# Designing a minibinder for NADH-quinone oxidoreductase subunit G

The target is subunit G of a bacterial NADH-quinone oxidoreductase, possibly just one domain of it.

Target sequence: MTQSSNKITIDGRAVCFQPGQTIMEAATEASVYIPHLCHHPDYPPHGSCKVCTVKVDGRYLASCSEKAVDGMEVQNNCKDLKDLRRSITQLLFVDGNHYCPSCERSGNCQLQAIGYALEMQENHYTQLFPTRKVDASHPDIILDPDRCILCGLCVRASEAEGKNLFKIGGRGQNSYLSVCSDSGLLGDSSISVNDKAAQICPVGAILIRGEGFHIPIGERLYDHQQITSVGNCRPRYNHSTSNLTERKKREGPEHSKPINLTTGKHTNGK

Starting binder, 74 residues: PDLIEKLLDEQDFSPEKREEYKPILRRYMSKLFENADEETTREILKIIRNLLKIFKNSEPDELDYWMRILARIF

Predicted starting complex, target first:
């Protein structure tokens, strides 16, 4: 006798799913938060970050790519998952220029917010040397490859928009985010601040110039709410883009650079 | 005995997966522990065990990516 109810259990709560949904998709519809960096409900799954790992019947599976199956018992909040997610998150922090006090995305950065939700002290191993040049060629948009976590969100968003502006090149540790223009620079691409690809980065790798410095501390998305309660909502500062093009004309290139006057090199012109 | 075999035994890898993952682990293990004190050794092993849990049924290139990040720390 077979009973088909299209239900899984997440931390003891029954969650319904539609056939073909992943565990992450089912959880999202039930307003159950599973940590993630590379997943977005509007785009196909990618599974690269592994922060979304859950425990299913004793096995560790990426919830963003694993299909929900009737009767799965999913653990999302257990001690060994917290330790596992901390390990991954620590490695993400050290693999690049993730210095939150001076980052324009601070307060709206999903990596930072996940660190807080995992109760991590920001005592990560220091990666002191940015190795890749900041792309400041576009008047309104900056790409800092040293902050990229290779989540592929900008790639998928640009594909869905028909512009195909980004791709992940290379293999393994030699993987990198590439801009699909003749020069490889944003300024020679068709990217616009109104593109989802320009707005979707979960960290400080792709930024619209000046937005981080124009949002007061205390009004940023994660200043008063943990990511566990915000879920998949878009950052508050990014909910209306109709006025961004008007503001961009006021923000000339280069003179809007981040305020870090103590380095011997320009942070975005290495 | 081989630390790599012990780590794989703890995670109950199939013989096929063991052979896929051994070269990846072998590539980094001696370098990671070459100058590690006791506390650093415990932290490295904790991270490796967690990576093996995550990537048990994944492609070796995925584990290789994360092991290289770990090796850059040490």
């Amino acid at each position: 006798m077979t009973q088909s109810s299209n239900k899984i259990t997440i931390d003891g709560r029954a969650v319904c799913f539609q056939p073909g949904q992943t565990i992450m998709e089912a959880a999202t519809e039930a307003s159950v938060y599973i940590p993630h960096l590379c997943h977005h409900p509007d785009y196909p799954p990618h599974g690269s970050c592994k922060v979304c790992t859950v425990k299913v019947d004793g096995r560790y599976l990426a919830s963003c790519s694993e299909k929900a199956v009737d009767g799965m018992e999913v653990q999302n909040n257990c001690k060994d998952l917290k330790d596992l997610r901390r390990s991954i998150t620590q490695l993400l922090f050290v693999d690049g220029n993730h210095y939150c006090p001076s980052c324009e995305r601070s307060g709206n950065c999903q990596l930072q917010a996940i660190g807080y939700a995992l109760e991590m002290q920001e005592n990560h191993y220091t990666q002191l040397f940015p190795t890749r040049k900041v792309d400041a060629s576009h008047p309104d948009i900056i790409l800092d490859p040293d902050r990229c976590i290779l989540c592929g969100l900008c790639v998928r968003a640009s594909e869905a928009e028909g512009k195909n502006l980004f791709k992940i090149g290379g293999r393994g540790q030699n993987s990198y985010l590439s801009v699909c223009s003749d020069s490889g620079l944003l300024g020679d691409s068709s990217i616009s601040v109104n593109d989802k690809a320009a707005q979707i980065c979960p960290v400080g790798a792709i930024l619209i110039r000046g937005e981080g410095f124009h949002i007061p501390i205390g009004e940023r998305l994660y200043d008063h709410q943990q990511i566990t309660s915000v879920g998949n909502c878009r950052p508050r500062y990014n909910h209306s883009t109709s006025n961004l093009t008007e503001r961009k004309k006021r923000e000339g290139p280069e003179h809007s650079k981040p305020i870090n006057l103590t380095t011997g090199k320009h942070t975005n012109g290495k | 005995p081989d630390l790599i075999e012990k780590l794989l035994d703890e995670q109950d890898f199939s013989p096929e997966k063991r052979e896929e993952y051994k070269p990846i682990l072998r590539r980094y293990m001696s370098k990671l522990f070459e100058n590690a004190d006791e506390e650093t050794t415990r932290e490295i092993l904790k991270i490796i065990r967690n990576l093996l849990k995550i990537f048990k049924n994944s492609e070796p290139d995925e584990l290789d990516y994360w092991m290289r990040i770990l090796a850059r720390i040490f």

The site centers on a helical stretch of the target from Asp83 to Val94, bordered by loops carrying Lys50, Asp95, Tyr125 and Gln173. The binder meets it with helices 3 and 4. All structures and binding changes here come from a prediction model, and none is measured.

## Trial 1

What happens with valine in place of Leu51 in helix 3 and proline in place of Arg72 in helix 4? The pair is computed to be unfavorable. Leu51 rests against the target's Leu91, which the shorter valine only grazes. Proline gives up a salt bridge to the target's Asp95 and lies against its Leu128. Looser packing or proline's strain on the helix could be responsible.

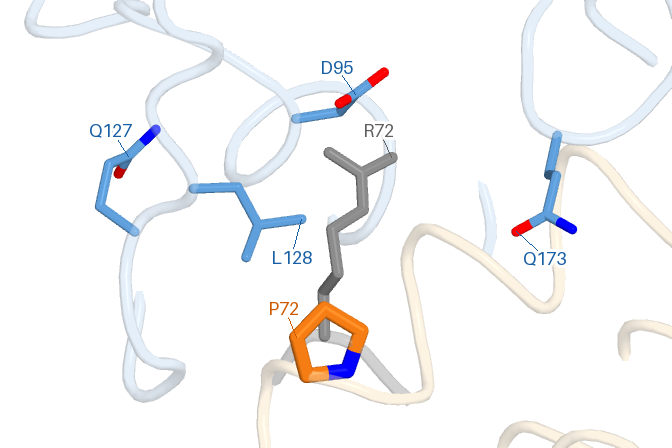
Proline (orange) in place of Arg72 (gray), with the target's Asp95, Gln127, Leu128 and Gln173 in blue. In every panel, a dashed line is a polar contact in that particular model; only those that persist from model to model count as bonds in the text.

## Trial 2

How does the binder fare with leucine in place of Glu43, valine in place of Leu51 and aspartate in place of Glu62? These swaps are computed to be strongly unfavorable. Leucine still touches the target's Tyr125 but cannot keep glutamate's hydrogen bond, and valine again scarcely reaches the target's Leu91. In helix 4, the shorter aspartate loses a salt bridge to the target's Lys50. The losses cannot be weighed separately.

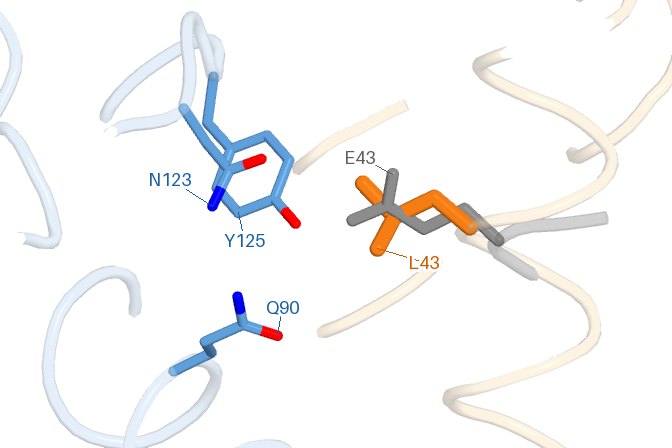
Leucine in place of Glu43, with the target's Gln90, Asn123 and Tyr125.

## Trial 3

What comes of methionine in place of both Glu43 and Arg68, with leucine in place of Arg72? The computed effect is neutral. The methionines keep contact with the target's Tyr125 and Gln173, respectively, and leucine settles on its Leu128. The hydrogen bond to Tyr125 and the salt bridge to Asp95 both go, so neither seems essential, though the binder's Tyr65 may compensate by bonding to Asp95.

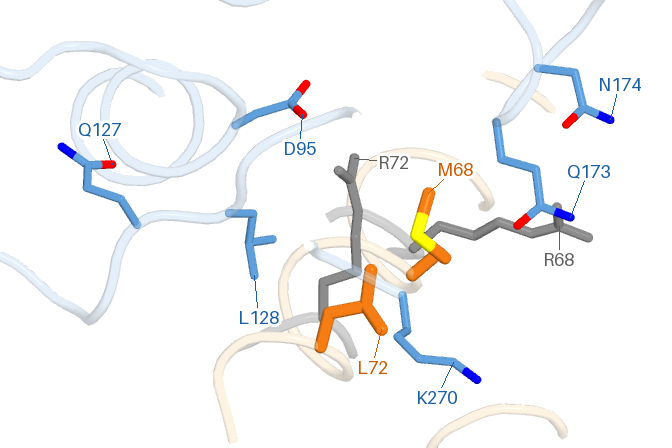
Leucine in place of Arg72 and methionine in place of Arg68, with the target's Asp95, Leu128 and Gln173.

## Trial 4

What about phenylalanine in place of Glu43, valine in place of Trp66 and glutamate in place of Arg72? The combination is computed to be highly unfavorable, and no reliable pose emerges. Trp66, in helix 4, covers the target's Ile88, Leu91 and Leu92, a patch valine may be too small to fill. Glutamate could also repel the target's Asp95.

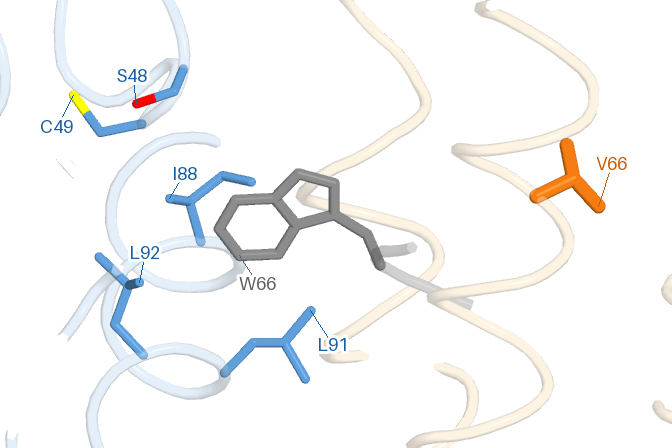
Valine in place of Trp66, laid onto the earlier pose, with the target's Ile88, Leu91 and Leu92.

## Trial 5

How does helix 4 take asparagine in place of Tyr65 and leucine in place of Arg68? Predicted binding is essentially unchanged. Tyrosine lies across the target's Leu150, Gly172 and Gln173, while asparagine merely brushes the last two. Leucine keeps arginine's contact with Gln173. The aromatic ring appears dispensable here.

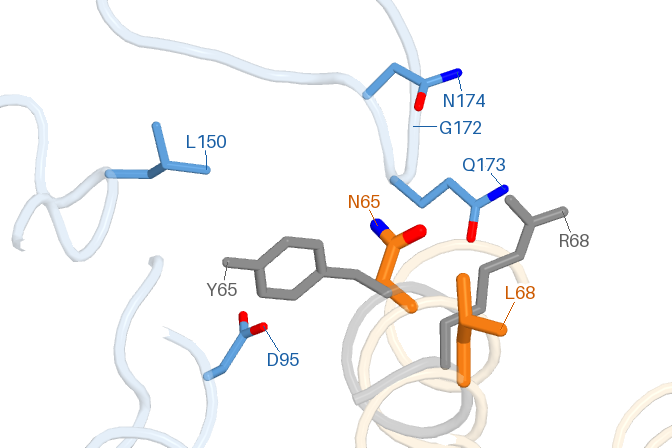
Asparagine in place of Tyr65 and leucine in place of Arg68, with the target's Leu150, Gly172 and Gln173.

## Trial 6

What follows from histidine in place of Lys46 and arginine in place of Tyr65? Together they are computed to be favorable, and this becomes the running best. In helix 3, histidine hydrogen-bonds to the target's Asp83, where lysine had no steady partner. Arginine keeps contact with the target's Leu150 and reaches the backbone of its Ile149 with a hydrogen bond. The binder's Tyr28 and Ser58 also gain bonds, to the target's Gln173 and Lys50. These polar links plausibly help, but neither swap can claim sole credit.

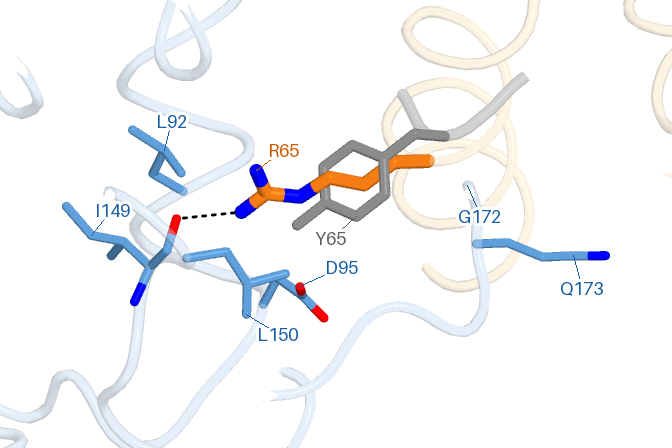
Arginine in place of Tyr65, with the target's Asp95, Ile149, Leu150 and Gly172.

## Trial 7

What does isoleucine do in place of both Asn50 and Phe55 in helix 3? The result is computed to be sharply unfavorable, with no trustworthy pose. The binder's Asn50 hydrogen-bonds to the target's Asp83 and Ser87, which an isoleucine side chain cannot do. Phe55 spreads against the target's Lys50 and Ile88, and a smaller, branched residue may fit poorly there.

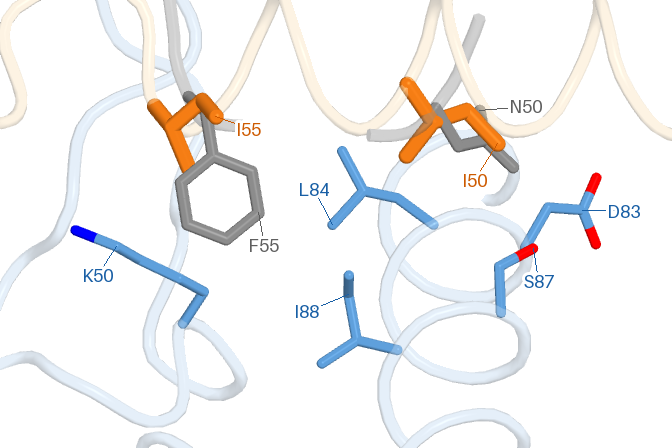
Isoleucine in place of Asn50 and Phe55, with the target's Lys50, Asp83, Ser87 and Ile88.

## Trial 8

What is the effect of serine in place of Thr40, leucine in place of Glu62 and tyrosine in place of Ile69? This set is computed to be very unfavorable, leaving the pose uncertain. Thr40 has no steady target contact. Leucine cannot keep Glu62's salt bridge to the target's Lys50, and tyrosine may crowd the space where Ile69, in helix 4, meets the target's Leu91 and Asp95.

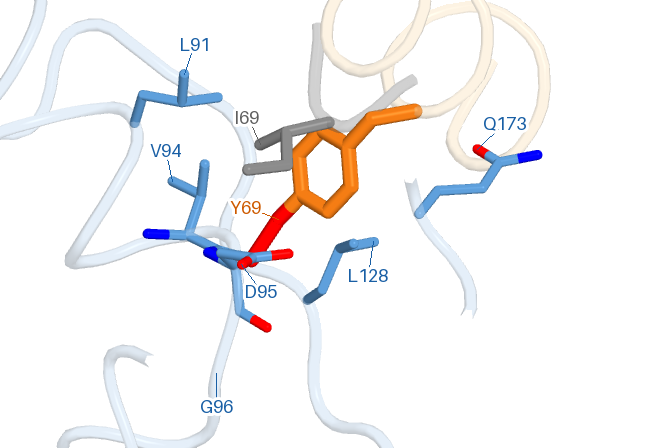
Tyrosine in place of Ile69, with the target's Leu91, Val94 and Asp95.

## Trial 9

How does helix 3 respond to tyrosine in place of Ile47 and leucine in place of Ile54? The swaps are computed to be favorable and join the running best. Ile47 touches the target's Tyr125, while the larger tyrosine also spans its Ser87 and Leu91. Leucine retains the target's Lys50, Leu84 and Ile88 and adds its Thr53. Broader packing may explain the gain, which comes even though the binder's Glu62 loses its salt bridge.

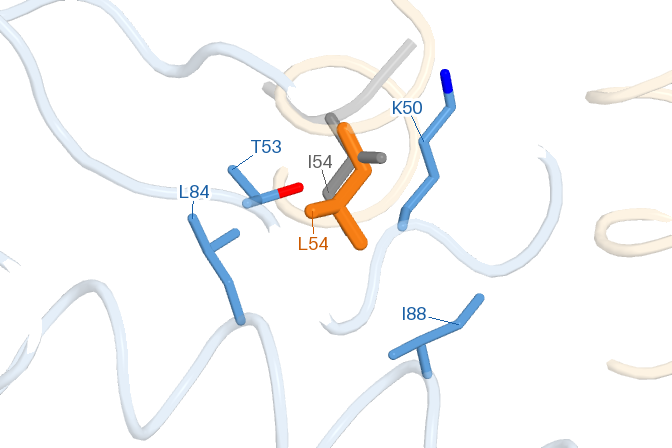
Leucine in place of Ile54, with the target's Lys50, Thr53, Leu84 and Ile88.

## Trial 10

What changes with histidine in place of Trp66 and methionine in place of Ile73, both in helix 4? The pair is computed to be about neutral. Histidine holds the target's Ile88 and Leu91 but loses its Leu92. Flexible methionine keeps the target's Val94 and Tyr125 and adds Leu91. A loss and a gain may cancel, or both may be small.

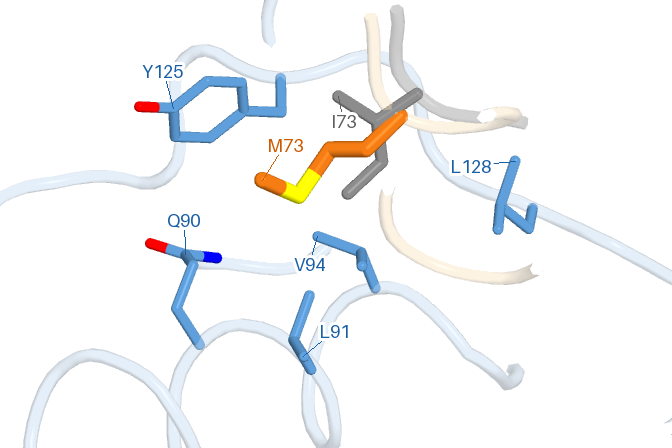
Methionine in place of Ile73, with the target's Leu91, Val94 and Tyr125.

## Trial 11

What about serine in place of Asp2, isoleucine in place of Lys53 and methionine in place of Ile73? The trio is computed to be favorable, giving a new running best. Position 2, in a loop, has no steady target contact either way. In helix 3, isoleucine meets the target's Tyr60 and Leu84 as lysine did, and may suit these hydrophobic neighbors better. Methionine again adds the target's Leu91, which the binder's Leu70 now touches too. No single swap is isolated.

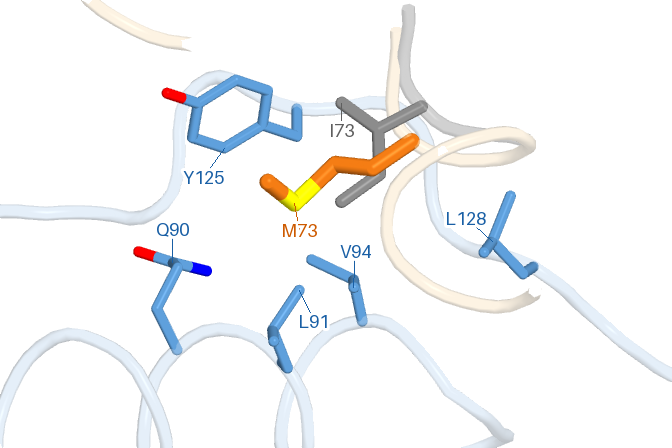
Methionine in place of Ile73, with the target's Gln90, Leu91, Val94 and Tyr125.

## Trial 12

What results from histidine in place of Glu43, leucine in place of Tyr47 and tryptophan in place of Phe55? The outcome is computed to be markedly unfavorable, and the binder cannot be placed with confidence. Glu43 only skims the target's His124 and Tyr125 in the running best. Leucine may fail to replace Tyr47's broad contact with the target's Ser87, Gln90 and Leu91, while tryptophan may be too bulky beside its Lys50 and Ile88.

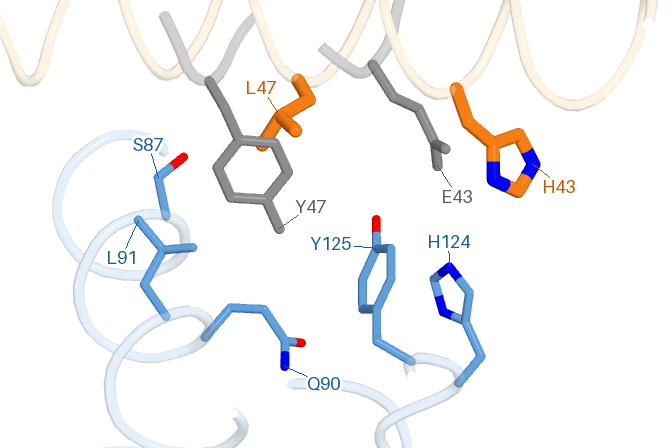
Histidine in place of Glu43 and leucine in place of Tyr47, laid onto the earlier pose, with the target's Ser87, Gln90, Leu91 and Tyr125.

## Trial 13

How do histidine in place of Asn50 and asparagine in place of Arg68 fare? Computed binding stays about level. Histidine keeps the hydrogen bond to the target's Ser87 and rests against its Asp83 without bonding. Asparagine touches the target's Gln173 but loses arginine's hydrogen bond. Set beside trial 7, this suggests that position 50 may need a polar group for Ser87.

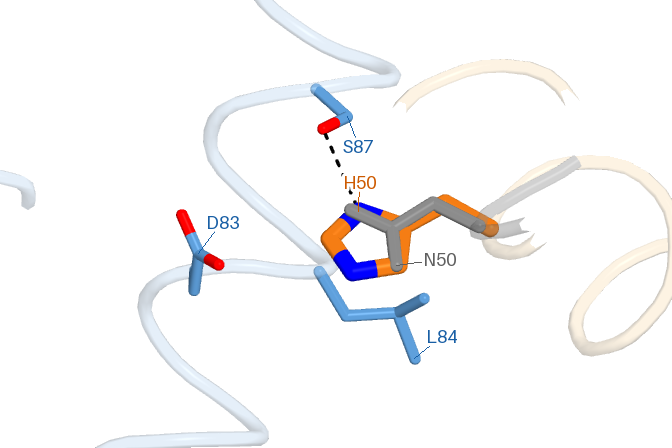
Histidine in place of Asn50, with the target's Asp83, Leu84 and Ser87.

## Trial 14

What happens with histidine in place of both Tyr28 and Glu43, and glutamine in place of Tyr47? These swaps are computed to be unfavorable. Neither histidine holds a steady contact, so helix 2 loses Tyr28's bond to the target's Gln173. Glutamine trades the ring's packing for a hydrogen bond to the target's Ser87, and the binder's Met73 and Phe74 leave the target's Tyr125. The new bond apparently cannot offset these losses.

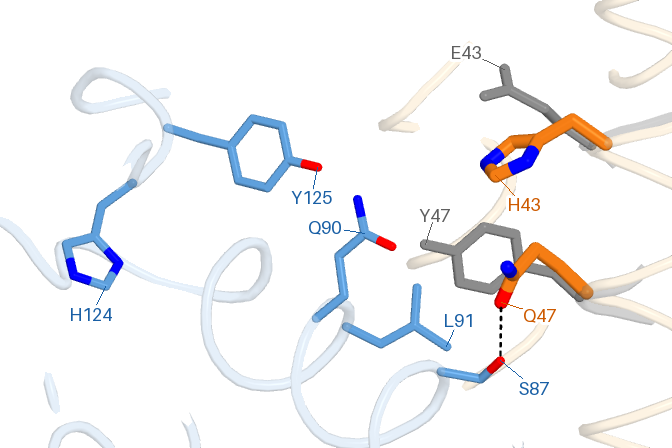
Glutamine in place of Tyr47 and histidine in place of Glu43, with the target's Ser87, Gln90, Leu91 and Tyr125.

## Trial 15

What comes of glutamine in place of Arg68 and phenylalanine in place of Arg72? The prediction shows no real change. Glutamine stays against the target's Gln173 without arginine's hydrogen bond. Arg72 now rests on the target's Leu128, and phenylalanine extends that contact to its Thr126 and Gln127. The extra coverage brings no evident net benefit.

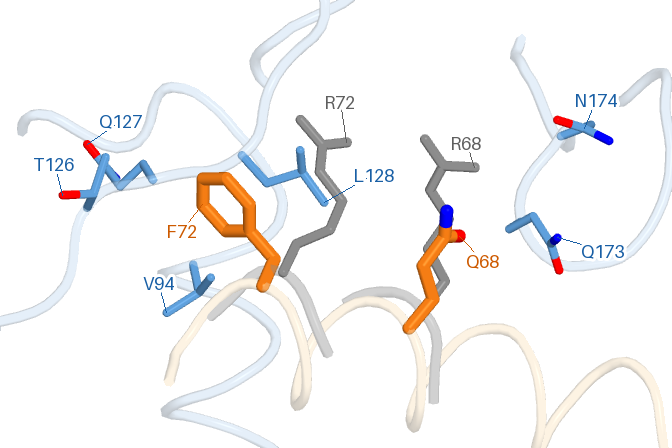
Phenylalanine in place of Arg72 and glutamine in place of Arg68, with the target's Thr126, Gln127, Leu128 and Gln173.

## Trial 16

What is the effect of alanine in place of Leu54 and isoleucine in place of Asp64? It is computed to be roughly neutral. Alanine keeps the target's Lys50 and Leu84 but loses its Thr53 and Ile88. In helix 4, isoleucine exchanges a hydrogen bond to the backbone of the target's Gln173 for packing on Gly172 and Gln173. The contacts do not explain why these losses cost so little.

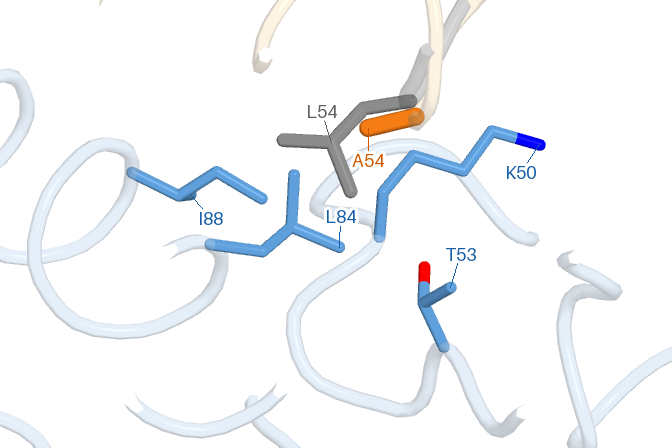
Alanine in place of Leu54, with the target's Lys50, Thr53, Leu84 and Ile88.

## Trial 17

What do asparagine in place of Asp64 and methionine in place of Arg72 do? Predicted binding holds steady. Asparagine still hydrogen-bonds to the target's Gln173, and methionine lies on its Leu128 as arginine did. Both swaps remove a charge while keeping a partner, suggesting these charges matter little.

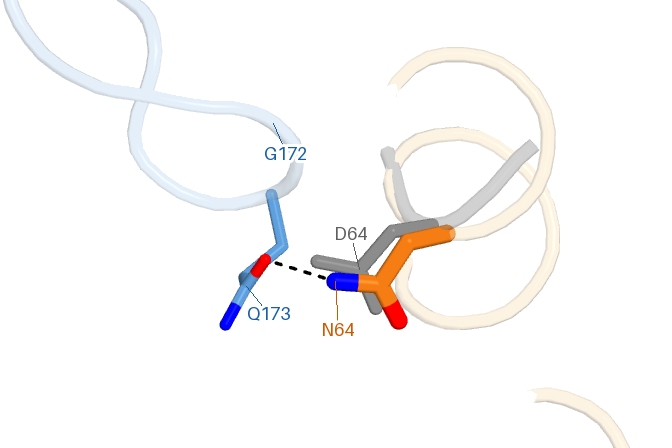
Asparagine in place of Asp64, with the target's Gly172 and Gln173.

## What the target wants

The overall best is the design from trial 11, carrying Ser2, His46, Tyr47, Ile53, Leu54, Arg65 and Met73. It is computed to be far more favorable than the start, with a confidently predicted interface.

Final sequence: PSLIEKLLDEQDFSPEKREEYKPILRRYMSKLFENADEETTREILHYIRNLLILFKNSEPDELDRWMRILARMF

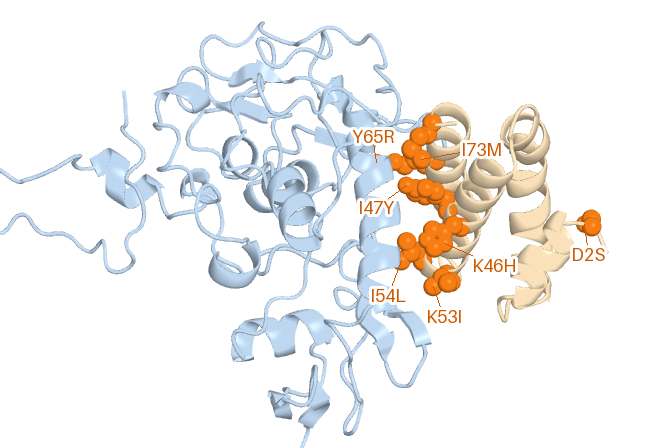
The final complex, with the target pale blue, the binder pale orange and side chains that differ from the start as orange spheres.

The predictions favor substantial hydrophobic side chains around the target's Ile88, Leu91 and Val94, supplied by the binder's Tyr47, Leu51, Phe55, Trp66, Ile69, Leu70 and Met73. Ile53 and Leu54 extend this surface over the target's Leu84, though position 54 tolerates alanine in one pairing.

Around that core, they favor hydrogen-bonding groups: the binder's His46 for the target's Asp83, asparagine or histidine at position 50 for Ser87, Arg65 for the Ile149 backbone and Tyr28 for Gln173. Binder positions 64, 68 and 72 accept both polar and hydrophobic residues.

The predictions argue against valine at binder positions 51 or 66, replacing Tyr47 or Phe55, isoleucine at 50, tyrosine at 69, and proline or glutamate at 72. Both replacements of Glu62 also appear in unfavorable designs, although its salt bridge seems dispensable. Every trial combined swaps, so each caution is an inference.